# Editing a minibinder against succinate-semialdehyde dehydrogenase

The binder covered a largely helical surface, edged by strands and loops, on succinate-semialdehyde dehydrogenase/glutarate-semialdehyde dehydrogenase from Hyphomicrobiales. All structures and binding effects here, however plausible, were computed rather than measured.

Target sequence: MTAYPDTQLFIDGAWRPASTGRAIDVFDPATGRRIGSVAWADRADLDEALSAAERGFSIWSRTSAYDRAKLMRRAADILRGRADEIAIIMTMEQGKPLEQSRLETLAGADIIDWFAGEAQRAYGSR

Starting binder, 86 residues: GRFFRAIKAIASAMSKGGPNPDSLSEMVSLFSSLGKDAREEALTFARFVLEALLEIEDEEDDESDSEAARSLANVFGAFYEDLLHS

Structure prediction before any mutation:
Amino acid sequence: MTAYPDTQLFIDGAWRPASTGRAIDVFDPATGRRIGSVAWADRADLDEALSAAERGFSIWSRTSAYDRAKLMRRAADILRGRADEIAIIMTMEQGKPLEQSRLETLAGADIIDWFAGEAQRAYGSR
Amino acid sequence: GRFFRAIKAIASAMSKGGPNPDSLSEMVSLFSSLGKDAREEALTFARFVLEALLEIEDEEDDESDSEAARSLANVFGAFYEDLLHS
């Protein structure tokens, strides 16, 4: 039995429970069994997330294309290194074949790499 | 398919300096037009993108690179939560 990592809220650089402690059950569509939970935000949680996003956007939007591309390629590599883990979780939530989830995860990482190259394409493309 | 369209939107926003009000609106509209299965799949992928960004933040010695990773994570974190709760 593969453990399902319960999902928390992502707010201001950290995963944390909802301020109210509220969570929604997640079920395996193939078996109907409960596999875990997702934290469920209230209005105050979402307002905090938005405030953090406004601060983040100010910084990220002024980050150079080269630095953005470097970070995006690093993220894609991390996703590839975790592809088997991600695929298992994706299959648990979606009920699709494991190999299909794995291929989609790898393709997603490749798409991120491709768009990282967009930022630098001006050098090698007209 | 529909999953790849969602991933392209995420990647495009990342490359363009993250979602601003206009690009955030476009991403929300795209995700709202997806079927339930494709939307949930894209959200699961986005969750792991957030995990990857935190890993980069924690591992970077350069404060500027660490700050950039955190900034992108905060922008996508709000989008992720808004979409999940929509």

Each variant was built on and compared with the template, the best design up to that point.

## N to T at position 20 and G to L at position 77

These edits together: a worse binder, by prediction. In the binder's loop, T20 kept little of the asparagine's contact with target F57. In helix 4, L77 reached target F10, I11 and A49, but binder A78 lost A49. Either edit could have been responsible.

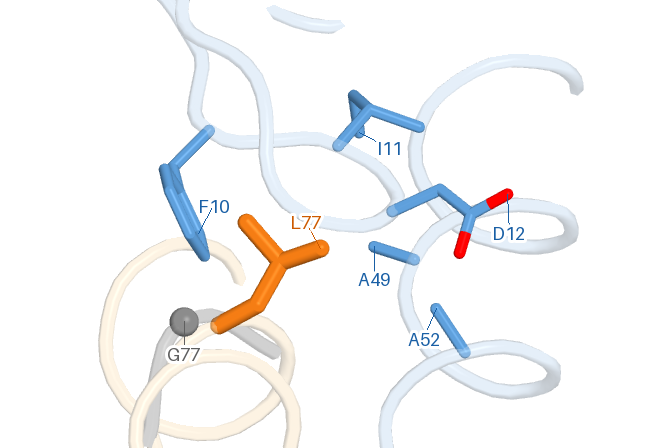
G to L at position 77 near target F10, I11 and A49, with the old side chain gray, the new one orange and target residues blue. Here and below, any dashes link polar atoms that lie close in one sampled model; the discussion ignores those that don't recur across predictions.

## T to I at position 44

This helix 3 edit appeared inconsequential for predicted binding. Threonine had hydrogen-bonded to target E93, whereas isoleucine lay against I89, M90 and E93. The added nonpolar contact may have offset the lost bond.

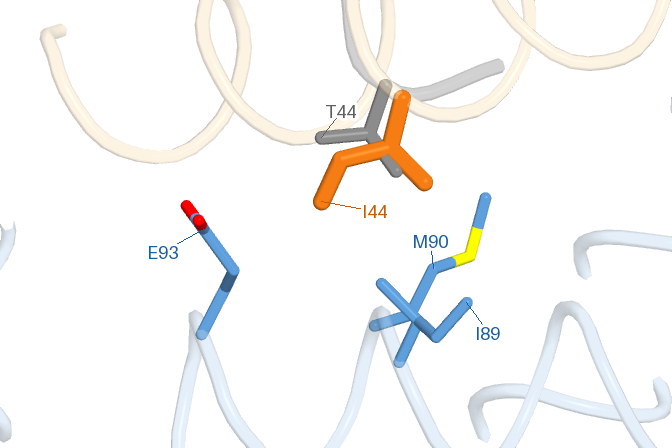
T to I at position 44, with target I89, M90 and E93.

## R to H at position 47

With this edit, the complex was expected to form about as readily. Histidine stayed against target W15 but lacked arginine's hydrogen bond to T7 and salt bridge with E93, suggesting that those polar links contributed little overall.

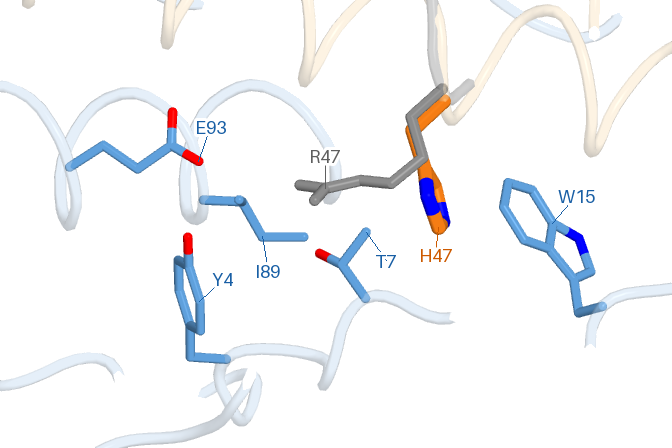
R to H at position 47, with target T7, W15 and E93.

## A to S at position 73

Serine here: essentially no change in predicted binding. Both small side chains rested on target F10. Binder R70 and N74 gained polar links to target D12, without evident benefit.

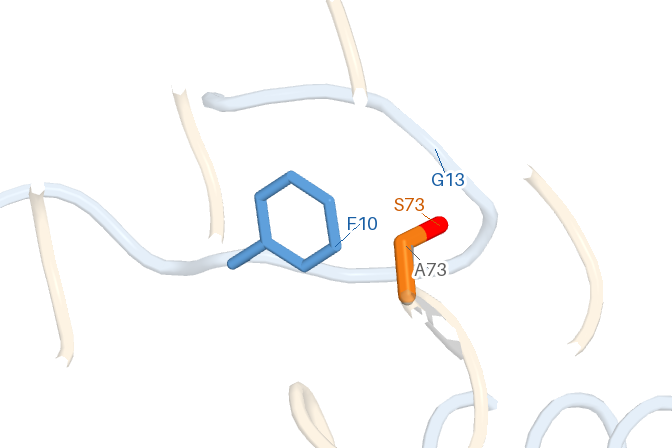
A to S at position 73, with target F10 and G13.

## L to H at position 50 and A to L at position 52

This pair appeared highly detrimental to predicted binding. In helix 3, L50 had lain against target F10 and W15, and A52 against A75 and I78. The variant could not be placed reliably on the target, so its contacts were unknown. A polar histidine in an aromatic patch or a bulky leucine in a tight space could have been the cause.

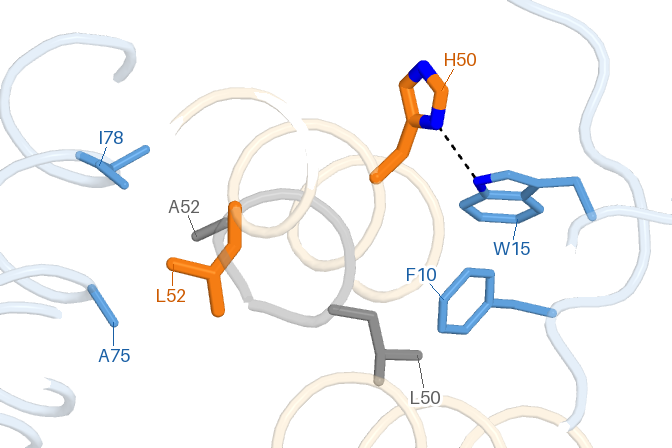
L to H at position 50 and A to L at position 52, with target F10, W15, A75 and I78.

## G to N at position 18

After this loop edit, the complex was predicted to form about as readily as before. Glycine had only grazed target F57 and W60. Asparagine settled against F57, apparently to little advantage.

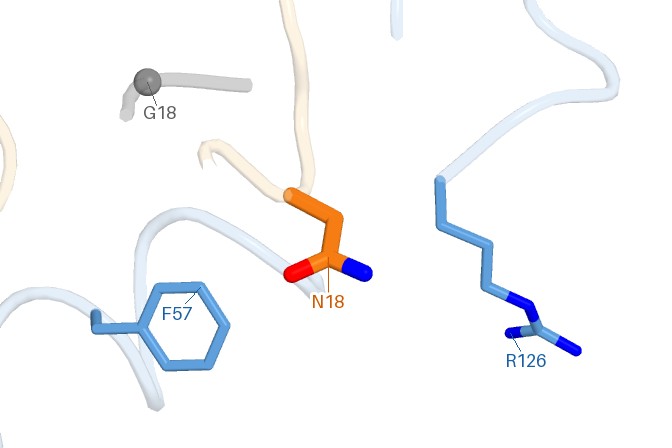
G to N at position 18 near target F57 and R126, with the old binder laid onto the new pose.

## K to W at position 8

Tryptophan in helix 1: no real change in computed binding. Lysine had lain along target I111 and F115, while tryptophan met W114 and F115. The larger ring seemed merely to exchange one nonpolar contact for another.

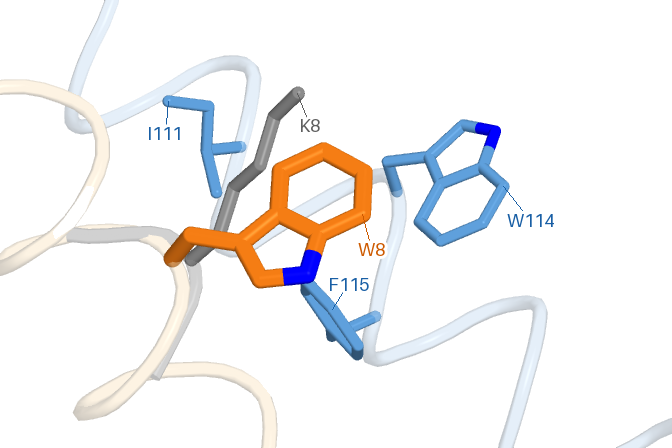
K to W at position 8, with target I111, W114 and F115.

## D to I at position 65 and E to S at position 81

These helix 4 edits appeared beneficial to predicted binding, and the variant became the template. Binder D65 had formed a salt bridge with target K70 but sat near the like-charged D67. Isoleucine gave up both interactions and rested against target D67 and L71. S81 kept glutamate's contact with target L9 and its hydrogen bond to the F10 backbone, while binder Y80 and L84 reached target T7.

Less repulsion at 65 or a closer fit at 81 may have helped, but neither edit was tested alone.

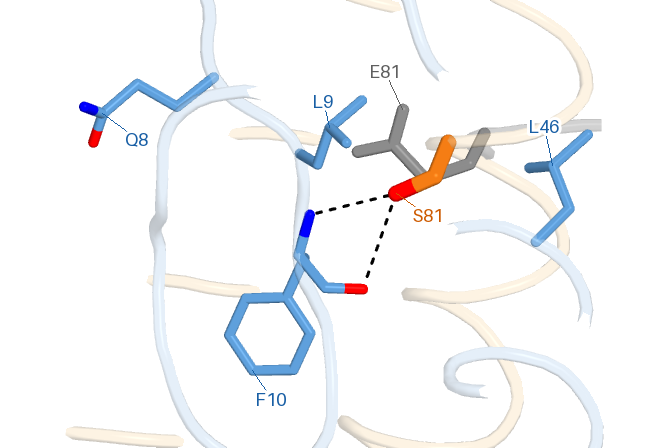
E to S at position 81, with target Q8, L9, F10 and L46.

## D to K at position 37

With this charge reversal in helix 3, the complex was expected to form more readily. The variant became the template, carrying I65, S81 and K37 forward. Both aspartate and lysine hydrogen-bonded to target Q94 through their backbone, so local contacts did not explain the gain.

Farther away, the binder's loop shifted its hold. The G18 backbone bonded to target W60, P21 met target A53 and E54, and G17 lost a backbone bond to target S61.

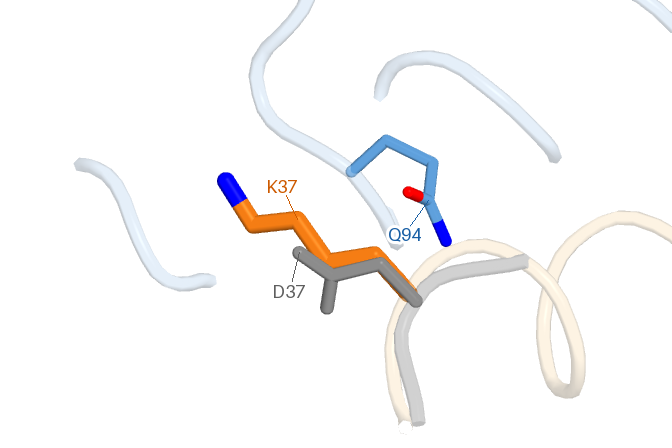
D to K at position 37, with target Q94.

## P to R at position 19

Arginine in the loop: a worse binder in the prediction. Like proline, it only brushed target F57, but binder G18 lost its bond to target W60 and P21 left target A53 and E54. Proline restricts the backbone and may have held its neighbours in place.

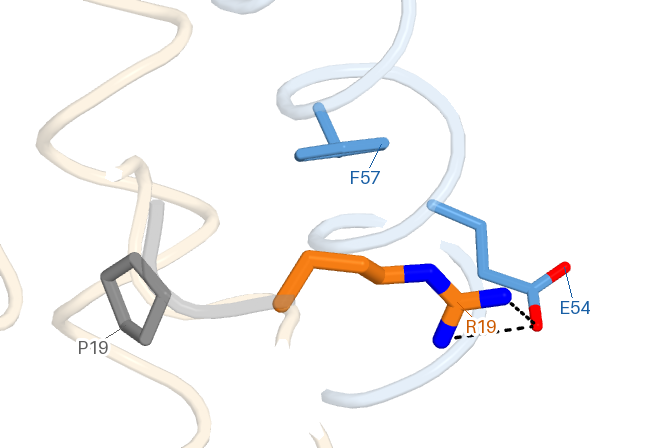
P to R at position 19, with target E54 and F57.

## S to L at position 71

This edit appeared strongly detrimental to modelled binding. Serine had fitted against G56 and I59 on a target helix, and leucine kept only G56. Binder G18 and P21 also lost contacts along that helix. A target glycine lets two helices approach closely, probably leaving too little room for leucine.

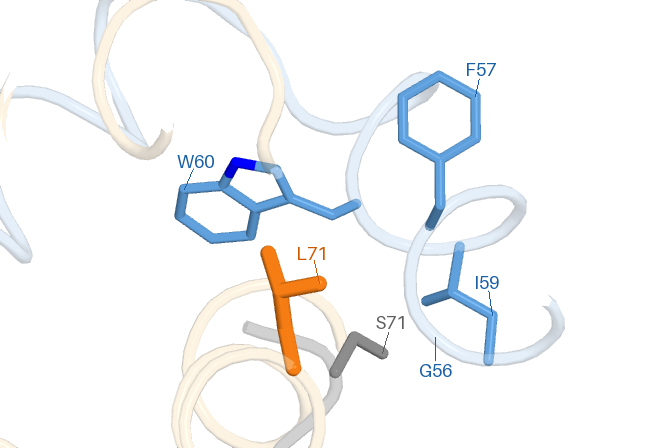
S to L at position 71, with target G56, F57, I59 and W60.

## P to R at position 19 and E to I at position 40

Given both edits, the complex was predicted to form far less readily. R19 made no lasting target contact, and binder G18, N20 and P21 all lost contacts. I40 lay against target E93, which glutamate had scarcely reached. The decline exceeded that with R19 alone, suggesting an added cost from isoleucine, perhaps because it put a nonpolar group against a charged one.

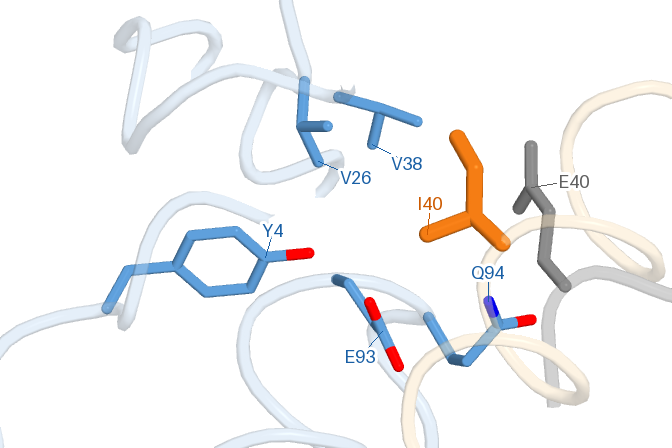
E to I at position 40, with target E93 and Q94.

## P to R at position 19 and Y to L at position 80

This combination: a worse predicted binder. R19 again found no stable partner, and the loop lost contacts with target A53, F57 and W60. L80 kept tyrosine's contact with target W15 but not with T7. Since R19 alone had been unfavorable, the effect of leucine remained unclear.

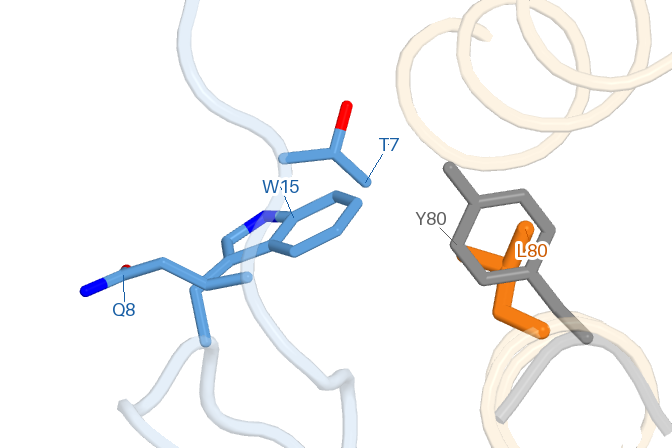
Y to L at position 80, with target T7, Q8 and W15.

## P to Y at position 19 and S to T at position 71

Together these appeared very detrimental to predicted binding. Y19 leaned on target F57, and T71 added target W60 to serine's contacts. Yet binder G18 and P21 again lost their hold on W60, A53 and E54. Losing proline's rigidity or crowding position 71 would each fit the earlier variants, and the two effects could not be separated.

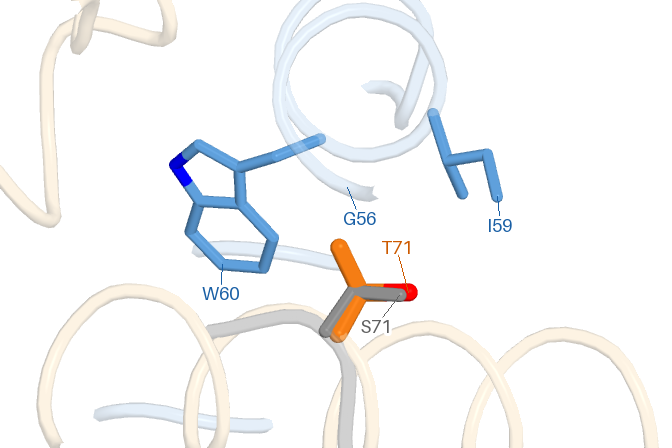
S to T at position 71, with target G56, I59 and W60.

## N to D at position 74 and A to S at position 78

With these helix 4 edits, the complex was expected to form less readily. D74 kept asparagine's contacts, including the hydrogen bond to the target G13 backbone, but brought a negative charge close to target D12. S78 placed a polar group against target A49. Either mismatch may have mattered, as may contacts lost in the loop, despite a new salt bridge from binder R70 to target D12.

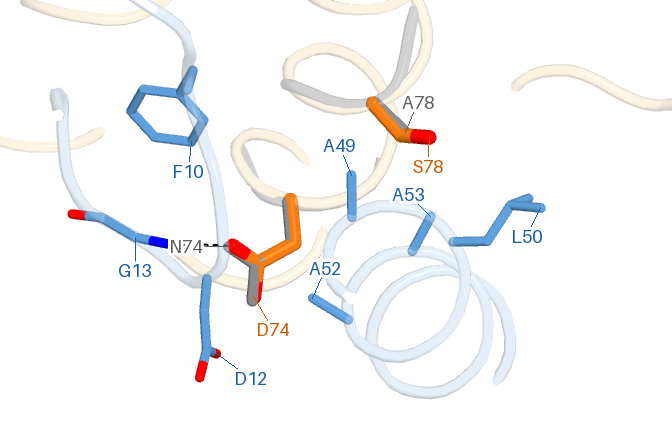
N to D at position 74 and A to S at position 78, with target D12, G13, A49 and A52.

## S to F at position 12 and M to Q at position 14

These helix 1 edits: a much worse binder, as modelled. F12 still met target F115, and Q14 kept target M72 while bonding to W60 through its backbone. However, binder S15 lost M72 and its backbone bond to target R68, and G18 lost its bond to W60. Extra bulk at 12 or polarity at 14 may have unsettled the end of the helix.

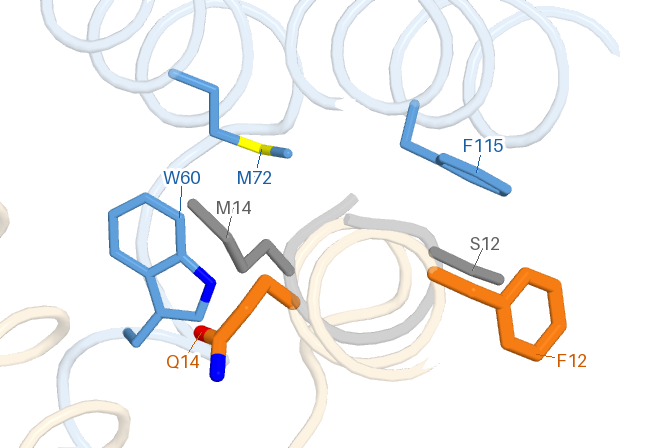
S to F at position 12 and M to Q at position 14, with target W60, M72 and F115.

## The final design

The best design carried D to K at position 37, D to I at position 65 and E to S at position 81. Its predicted binding was far better than that of the starting design, with a confidently modelled interface.

Final sequence: GRFFRAIKAIASAMSKGGPNPDSLSEMVSLFSSLGKKAREEALTFARFVLEALLEIEDEEDDESISEAARSLANVFGAFYSDLLHS

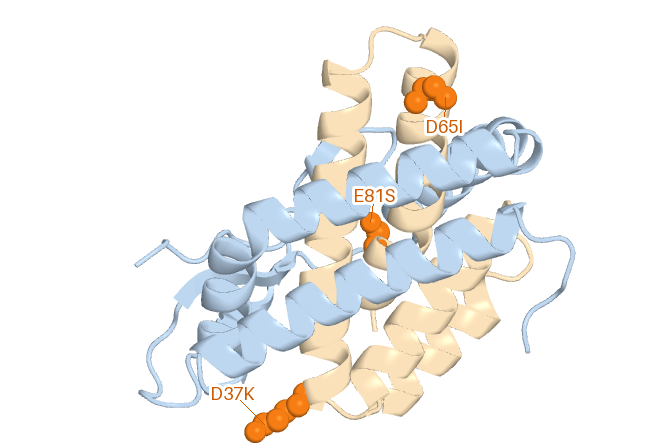
The final complex, with the target pale blue, the binder pale orange and side chains that differ from the start as orange spheres.

## What the target wants from a binder

The predictions favored a largely nonpolar interface. Binder F4, I7 and A11 covered the target helix bearing I111 and F115, F45 and F48 covered the region around L79, I86 and M90, and L50 and Y80 lay against W15. Most of these positions were never varied, so their role was inferred from contacts.

Among the edited sites, the predictions favored a small serine at binder position 71, proline at 19, lysine at 37, and isoleucine at 65 together with serine at 81. Positions 8, 18, 44, 47 and 73 tolerated the replacements tried, without gain.

The clearest things to avoid were bulk opposite target G56 and loss of the loop proline. Paired edits argued more tentatively against acidic side chains near target D12 or D67, polar ones at binder positions 14, 50 and 78, larger ones at 12, 52 and 77, and isoleucine at 40.